Fitting a nanobody to a bacterial DUF3764 protein

This site on a bacterial DUF3764 domain-containing protein poses a mixed chemical problem. Several acidic side chains and a lysine lie among methionine, leucine and valine, across a surface of helix and strand. A binder has to cover the greasy groups while leaving charges and backbone groups with hydrogen-bond partners or access to water.

The target sequence is: MAKFALIKFKINNDFHDWEQVFYSHQPLARQAGILELFHAKQADDPSSVAVLMTASSFDVFDDFMKNAAEEIASSGHILESTEVTMYEN

The starting nanobody is: EVQLVESGGGLVQPGGSLTLSCAASGSNLSDAPAAWYRQAPGKKRELVAGINGNGKIRYMDSVKGRFTISRDNAKNSVYLQMNSLRAEDTAVYYCTAFIKPYDSSTWGYYWGQGTLVTVSS

Backbone model:
Amino acid sequence: MAKFALIKFKINNDFHDWEQVFYSHQPLARQAGILELFHAKQADDPSSVAVLMTASSFDVFDDFMKNAAEEIASSGHILESTEVTMYEN
Amino acid sequence: EVQLVESGGGLVQPGGSLTLSCAASGSNLSDAPAAWYRQAPGKKRELVAGINGNGKIRYMDSVKGRFTISRDNAKNSVYLQMNSLRAEDTAVYYCTAFIKPYDSSTWGYYWGQGTLVTVSS
Repeated sequence: MAKFALIKFKINNDFHDWEQVFYSHQPLARQAGILELFHAKQADDPSSVAVLMTASSFDVFDDFMKNAAEEIASSGHILESTEVTMYEN
Repeated sequence: EVQLVESGGGLVQPGGSLTLSCAASGSNLSDAPAAWYRQAPGKKRELVAGINGNGKIRYMDSVKGRFTISRDNAKNSVYLQMNSLRAEDTAVYYCTAFIKPYDSSTWGYYWGQGTLVTVSS
């Protein structure tokens, strides 16, 4: 029933600095029906980040992916490095 | 397979204009986030202009007022109108779009091969 998006990308800044901006965006994501389950840097490459999000439908994620680029670009997230894989249980 | 093909590059004098086109095949660009990047020799690739699925547009500061990004969903294409060109605009220009192919569970960025713009007297 639940839907998930695993989001992998590179950042051009320190993970902690990226994380502060990430936290600041979570109220807007929540309003869109998207909840964060975890975020982490890759153990052997701290510029590689993974985020797992959940929502009630894949359409929610599709709309978010199509419209979020401006909002996340200021975080240090390198947009062109982004890969999002969809999951369900 | 998703393919993006740029066209419209060439040699132009300072102050001149060019229109770059990016046509997609193997996927629909409707509402896909799309962008133009450029890379000059010895420099990092940089965002020039982007357009989101809801039509929101971004430009790098140095091109505002001179360049215009647009989308034509009926032609499955994205465009970059470049006016008042300067020597520093010389670069290879790349089109990219963030797409989930029909048979895939993965969104990713797809890139064209690039089109060269040379601004020289």

Nothing here is measured in a laboratory; the structures and the outcomes are all computed predictions. Residues are numbered sequentially along each chain, not by an antibody scheme, and belong to the binder unless labelled as the target's. CDR1, CDR2 and CDR3 are the nanobody's variable loops. Each round edits the parent sequence, the best design so far, and only a superior variant replaces it.

Round 1. Problem: What follows from changing Lys100 to Tyr in CDR3? Solution: The variant is far inferior by the score. Lys100 only grazes target Asp62 and Met86, yet with tyrosine the binder cannot be placed reliably. Lost charge attraction or the bulk of the ring may be responsible, though such faint contacts do not settle it.

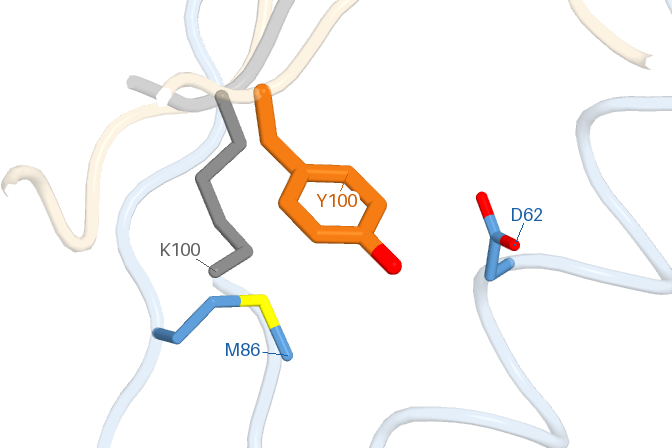
Lys100 to Tyr beside target Asp62 and Met86, with the old side chain gray, the new one orange and target residues blue. Only one of the repeated predictions is pictured each time, with dashes for its possible hydrogen bonds; the discussion ignores those that don't recur across predictions.

Round 2. Problem: How does Ala32 to Asn, in CDR1, compare with the parent sequence? Solution: It is superior by the score and is carried forward. Alanine has no consistent contact with the target, while asparagine just reaches target Lys66. A polar amide may suit the neighbourhood of that charge or steady the loop, but the contact alone explains little.

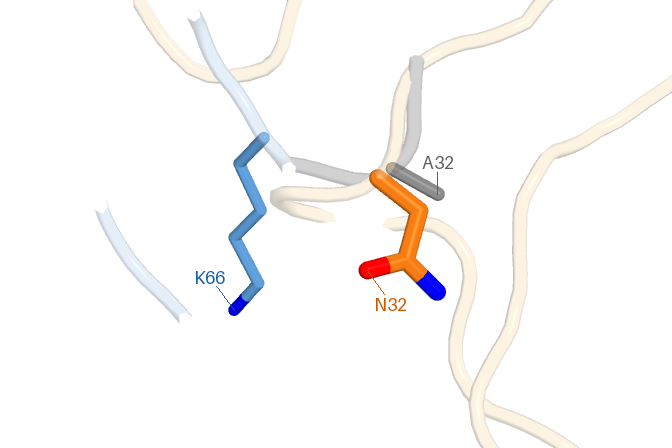
Ala32 to Asn, shown with target Lys66.

Round 3. Problem: What is the effect of Thr106 to Ile in CDR3? Solution: The two designs are about level by the score, so the parent sequence stays. Threonine rests against target Glu83 and hydrogen-bonds to target Thr85; isoleucine lies against both without the bond. Trp107 gains contact with target Met86, while Asp31 leaves target Lys66 and Lys56 loses a salt bridge to target Glu70. These changes plausibly cancel.

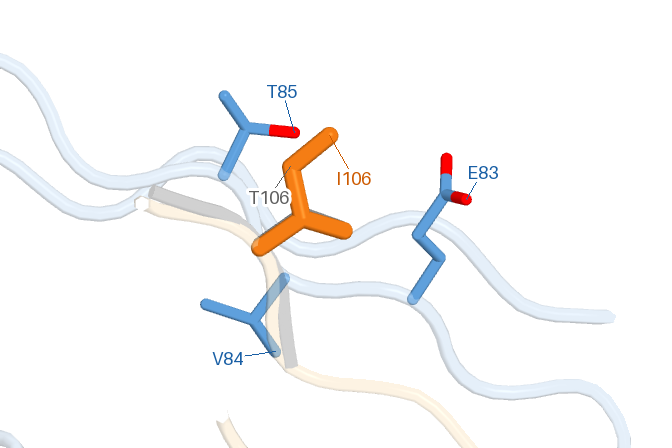
Thr106 to Ile, with target Glu83, Val84 and Thr85.

Round 4. Problem: How does CDR3 respond to Tyr102 to Arg, Thr106 to Ile and Gly108 to His together? Solution: By the score this combination is superior, and all three edits enter the parent sequence. Position 102 has no stable target contact before or after. Ile106 stays against target Glu83 but gives up the bond to target Thr85, and His108 brushes target Thr82 and Glu83, where glycine brushes only the former. Trp107 again gains target Met86, and Lys56 again loses its salt bridge. Since Ile106 alone is neutral, the benefit probably involves another edit, perhaps through added positive charge near an acidic surface.

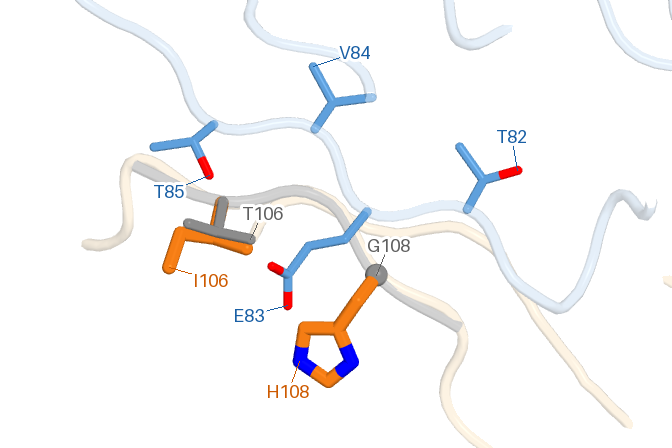
Thr106 to Ile and Gly108 to His, with target Thr82 through Thr85.

Round 5. Problem: What happens when Gly53 to Glu and Lys56 to Arg in CDR2 join Ile106 to Leu in CDR3? Solution: The result is far inferior by the score, with no dependable model of the complex. In the parent sequence, Gly53 bonds backbone to backbone with target Lys66, Lys56 meets target Glu70, and Ile106 meets target Glu83. A glutamate at so close an approach could crowd the helix or repel its acids, but no edit is isolated here.

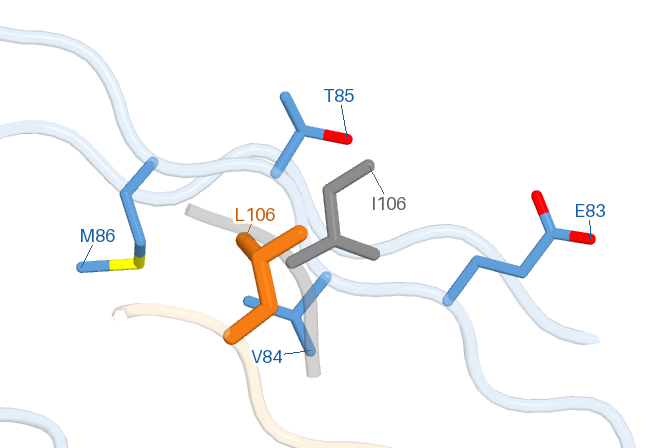
Ile106 to Leu, with target Glu83 through Met86.

Round 6. Problem: Where does a variant with Asn52 to His and Lys56 to Ala in CDR2, plus Tyr109 to Ile in CDR3, rank? Solution: It is far inferior by the score, and its placement on the target is uncertain. The original side chains all make contacts: Asn52 bonds to the backbone of target Asn67, Lys56 lies against target Glu70, and Tyr109 covers target Leu79 and Glu80. Disturbing them together may remove too much support.

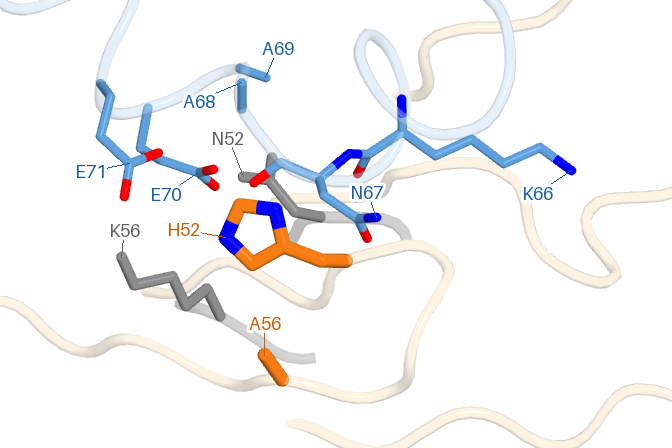
Asn52 to His and Lys56 to Ala, with target Lys66 through Glu71.

Round 7. Problem: What does Ser105 to Asn do in CDR3? Solution: It makes the design inferior by the score. The backbone hydrogen bond to target Met86 survives, and asparagine now presses against that residue, while Trp107 loses its own contact there. The larger side chain may displace a more useful contact between tryptophan and methionine.

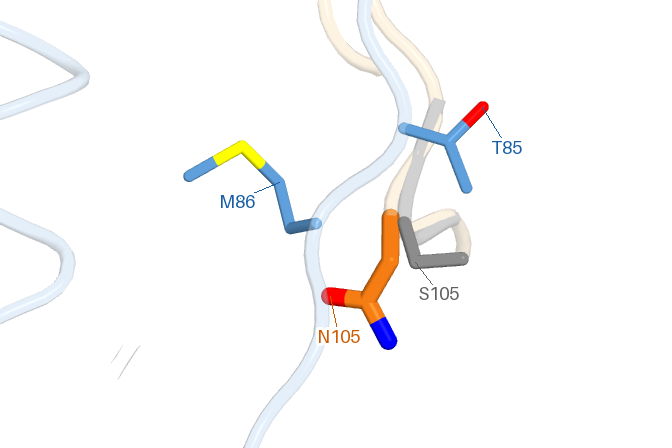
Ser105 to Asn, with target Thr85 and Met86.

Round 8. Problem: How do Asn32 to Thr and Pro33 to Ser in CDR1 fare alongside Asp103 to Asn in CDR3? Solution: Together they are inferior by the score. Position 32 still grazes target Lys66, and position 103 still has no steady partner. Proline's contact with target Lys66 gives way to serine's faint touch on target Lys66 and Ala69, and Asp31 loses that lysine too. A looser CDR1 is a plausible cause, although the edits cannot be separated.

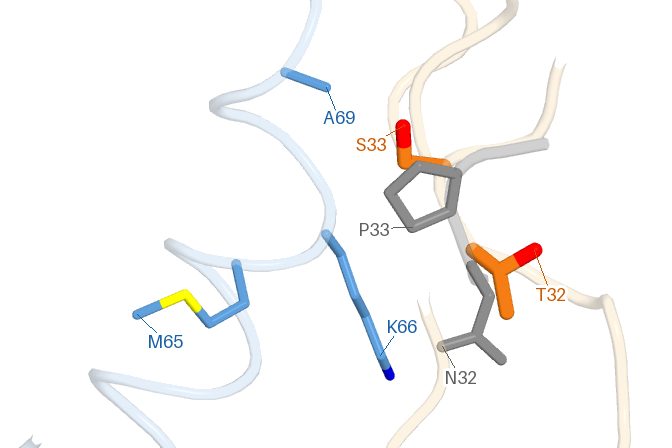
Pro33 to Ser and Asn32 to Thr, with target Met65, Lys66 and Ala69.

Round 9. Problem: What comes of Pro33 to Tyr in CDR1? Solution: Tyrosine is superior by the score and joins the parent sequence. The contact at this position moves from target Lys66 to target Ala69, whose small methyl group can leave room for a ring. CDR2 also gains: Asn52 meets target Glu70, Arg58 bonds to that residue's backbone, and the Gly53 backbone bonds to target Asn67. The ring may help both loops settle against the helix.

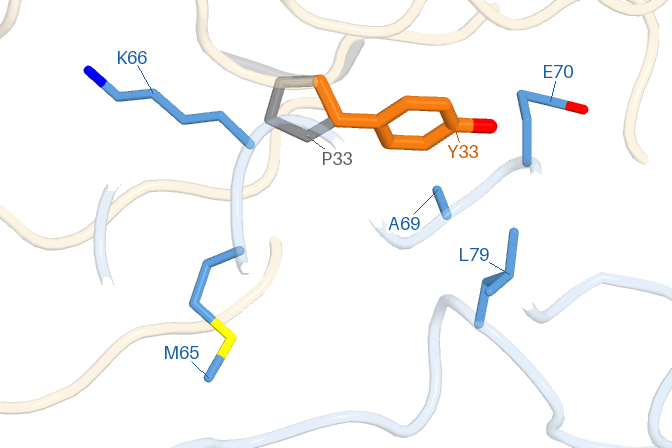
Pro33 to Tyr, with target Met65, Lys66, Ala69, Glu70 and Leu79.

Round 10. Problem: How does Arg58 to Asn, in CDR2, affect the design? Solution: It is essentially tied by the score, and arginine stays. Arg58 contacts target Glu70 and Ala73, forming a salt bridge to the glutamate and a hydrogen bond to its backbone. Asparagine hardly reaches target Glu70, and Asn52 loses contact with it. These losses do not explain the tie, though exposed charge pairs often gain little over contact with water.

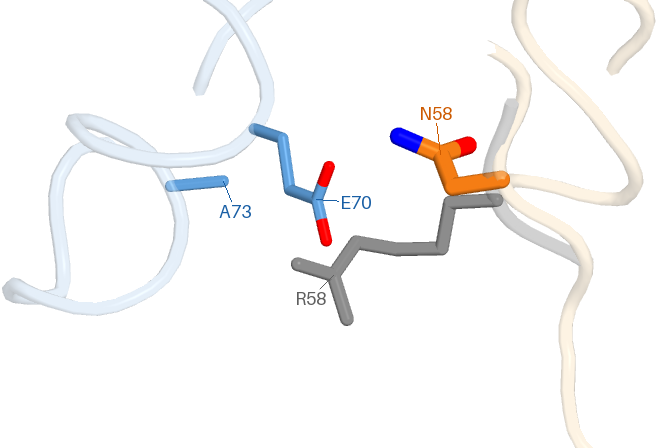
Arg58 to Asn, with target Glu70 and Ala73.

Round 11. Problem: What is the outcome of Tyr33 to Leu in CDR1? Solution: By the score, leucine is inferior. It still sits against target Ala69, and Tyr109 gains a bond to the backbone of target Leu79. However, both the Asn52 contact and the Arg58 hydrogen bond with target Glu70 disappear. This suggests that tyrosine helps position CDR2 as well as covering the alanine.

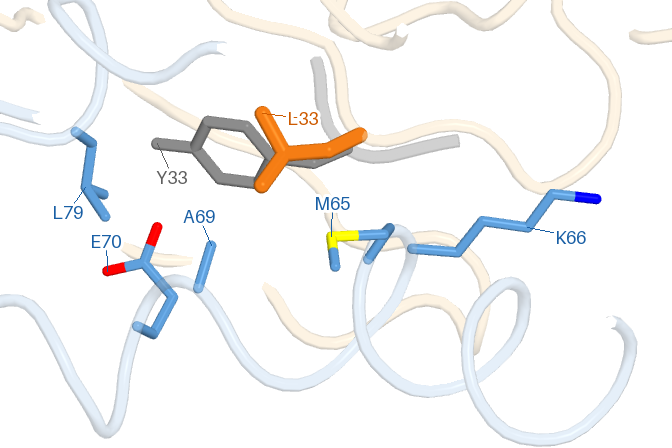
Tyr33 to Leu, with target Met65, Lys66, Ala69, Glu70 and Leu79.

Round 12. Problem: What results from Tyr33 to Phe in CDR1 with Phe98 to Thr and Trp107 to Met in CDR3? Solution: This variant is far inferior by the score. Phe33 keeps target Ala69 and adds target Lys66 and Glu70. Thr98 only skims the helix, where phenylalanine lies against target Met65 and Thr82. Met107 still meets target Asp62, Met65 and Lys66, but lacks tryptophan's contacts with target Val84 and Met86, including the backbone bond to the valine. The binder shifts, forming new salt bridges while Tyr37 leaves target Glu80. Losing two rings over the hydrophobic patch is a likely cause, though neither loss is tested alone.

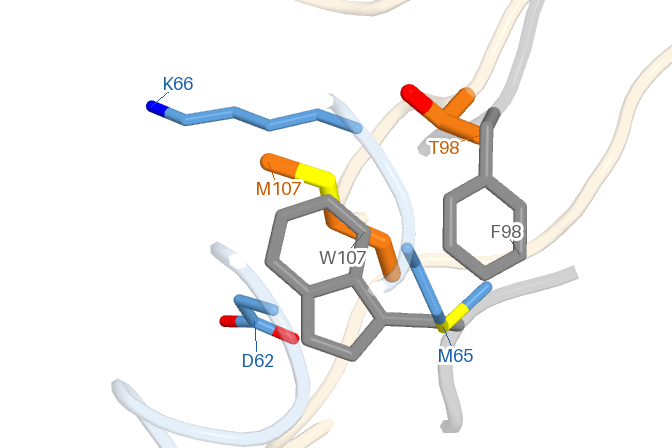
Trp107 to Met and Phe98 to Thr, with target Asp62, Met65 and Lys66 and the old binder overlaid on the new pose.

Round 13. Problem: How does Asn52 to Leu, in CDR2, perform? Solution: The edit is inferior by the score. Leucine keeps contact with target Asn67 and Glu70 but cannot make the amide's hydrogen bond to the backbone of target Asn67. Arg58 also loses its bond to the backbone of target Glu70. With size nearly unchanged, the polar group appears to matter.

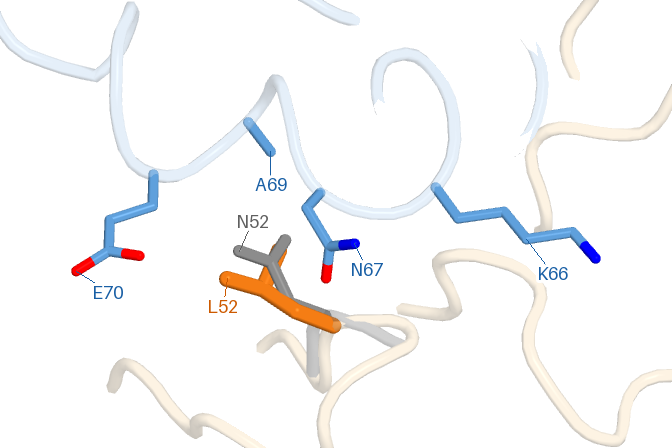
Asn52 to Leu, with target Lys66, Asn67, Ala69 and Glu70.

Round 14. Problem: Where does Tyr109 to Glu, in CDR3, leave the design? Solution: It ends up far inferior by the score. Glutamate retains tyrosine's contacts with target Leu79 and Glu80 and bonds to the latter's backbone, but brings two negative charges together. Framework Tyr37 loses target Glu80, and Gly53 loses its bond to target Asn67. Repulsion and the missing ring may both contribute, outweighing new contacts by Tyr33 and Asn52.

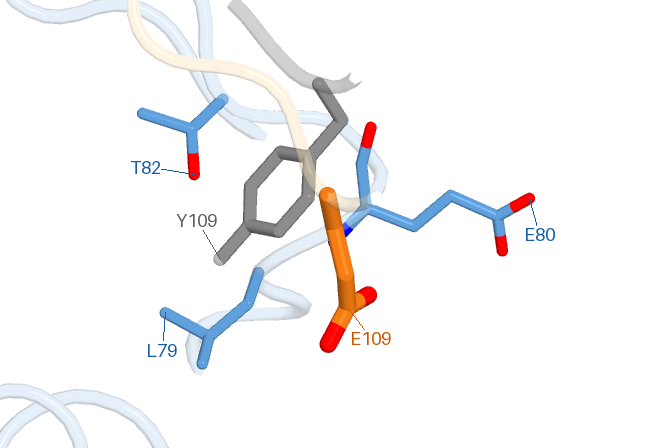
Tyr109 to Glu, with target Leu79, Glu80 and Thr82.

Round 15. Problem: What happens with Gly53 to Trp in CDR2? Solution: Tryptophan is far inferior by the score, and no trustworthy bound arrangement emerges. The glycine backbone hydrogen-bonds to target Lys66 and Asn67. So close an approach probably leaves little room for a side chain, which also fits round 5, where glutamate occupies this position.

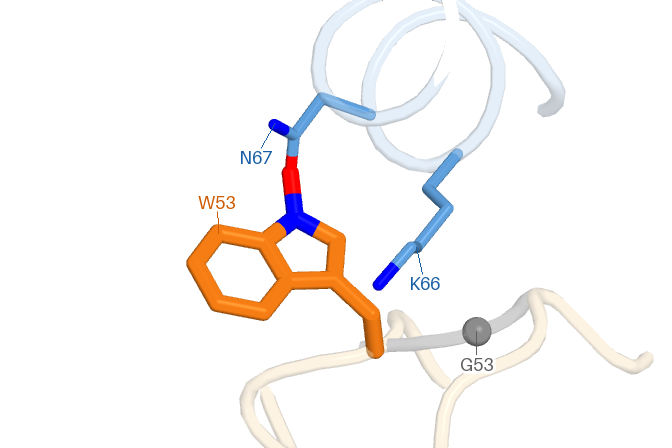
Gly53 to Trp, with target Lys66 and Asn67.

Round 16. Problem: How do Asn52 to Phe and Asn54 to Thr in CDR2 combine with Lys100 to His in CDR3? Solution: By the score, the set is far inferior. Phe52 lies against target Ala69 and Glu70 without the bond to target Asn67. Thr54 loses the backbone bond to that same asparagine, and His100 only grazes target Asp62. Gly53 loses both its hydrogen bonds. Despite gains elsewhere, the disrupted CDR2 network probably accounts for the drop, with each edit's share unknown.

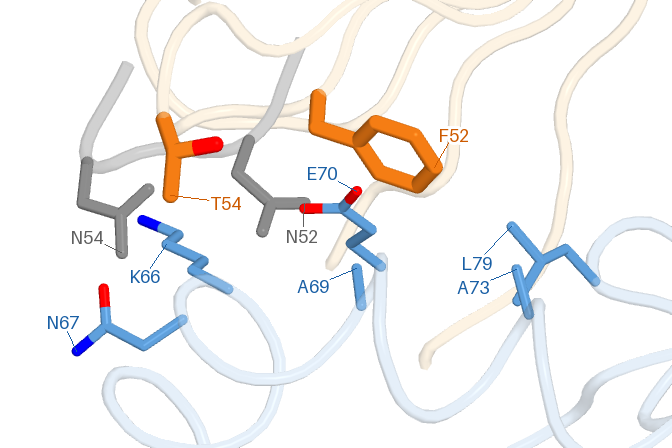
Asn52 to Phe and Asn54 to Thr, with target Lys66, Asn67, Ala69, Glu70, Ala73 and Leu79.

Round 17. Problem: What does Tyr109 to Arg do in CDR3? Solution: The variant is far inferior by the score. Arginine forms a salt bridge with target Glu80 but gives up target Leu79, and Tyr37 again loses its hold on target Glu80. Because both charges fare badly here, the likelier need is an uncharged ring that covers the leucine and leaves Tyr37 in place.

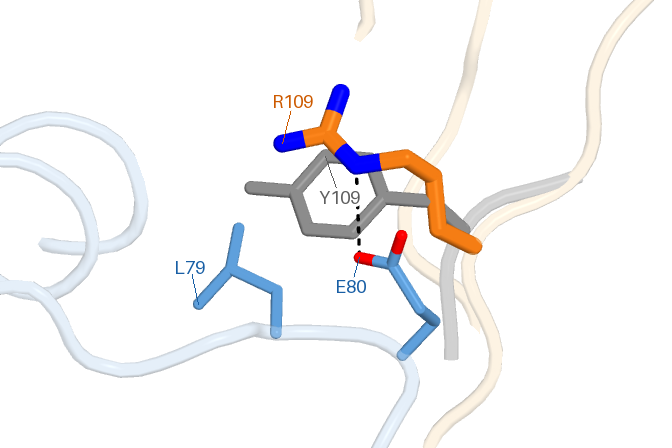
Tyr109 to Arg, with target Leu79 and Glu80 and the old binder overlaid on the new pose.

Round 18. Problem: How does Ser105 to Leu, in CDR3, compare with the parent sequence? Solution: Leucine proves far inferior by the score. It keeps the backbone bond to target Met86 and adds contact with that residue, so the contacts do not explain the fall. Taken with round 7, the result suggests that this position prefers a small side chain.

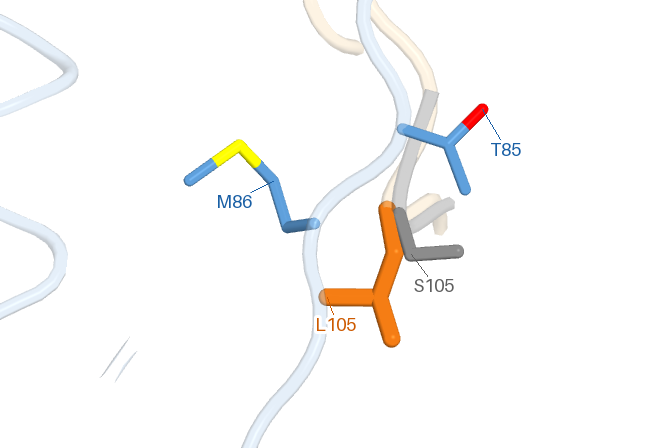
Ser105 to Leu, with target Thr85 and Met86.

Round 19. Problem: What is the effect of Asn52 to Phe alone in CDR2? Solution: It is inferior by the score. The ring meets target Ala69 and Glu70, but positions 52 and 53 lose their bonds to target Asn67, and Tyr33 loses target Ala69. As with leucine, nonpolar contact seems a poor substitute for the amide's bond. The steeper drop in round 16 suggests that the other edits there add harm.

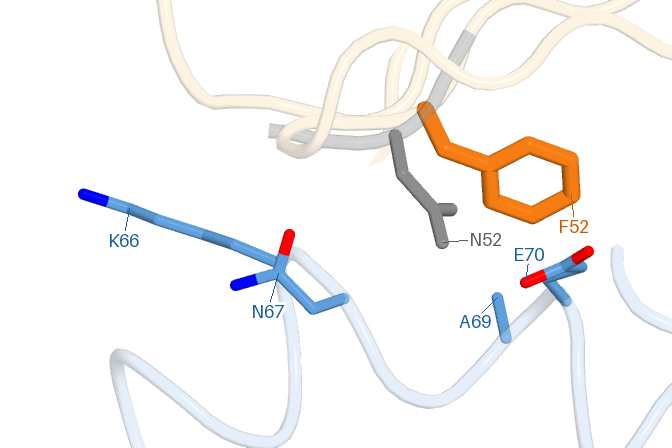
Asn52 to Phe, with target Lys66, Asn67, Ala69 and Glu70.

The best design overall comes from round 9 and carries Ala32 to Asn, Pro33 to Tyr, Tyr102 to Arg, Thr106 to Ile and Gly108 to His. It is far superior to the start by the score, and its interface is predicted with confidence.

Its sequence is: EVQLVESGGGLVQPGGSLTLSCAASGSNLSDNYAAWYRQAPGKKRELVAGINGNGKIRYMDSVKGRFTISRDNAKNSVYLQMNSLRAEDTAVYYCTAFIKPRDSSIWHYYWGQGTLVTVSS

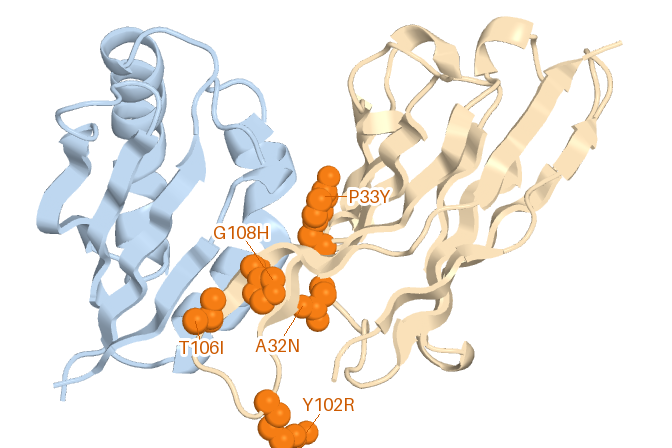
The whole final complex, with the target pale blue, the binder pale orange and side chains that differ from the start as orange spheres.

Along the target's helix from Lys66 to Glu70, the predictions favor a binder with tyrosine at 33, a hydrogen-bonding asparagine at 52 and glycine at 53, supported by Asn32 and Asn54. Over the target's Met65, Leu79, Val84 and Met86, they favor aromatic side chains at binder positions 98, 107 and 109, though the evidence for the first two comes from a combined change. A small serine suits 105, where the backbones pair, and framework Tyr37 and Trp111 meet target Glu80. Lys100 is best retained, whereas 58 tolerates asparagine and 106 takes threonine or isoleucine.

The predictions disfavor bulk at 53 or 105, nonpolar replacements at 52 and either charge at 109. Although this site is acidic, they appear to reward aromatic cover and hydrogen bonds involving the backbone more consistently than added salt bridges.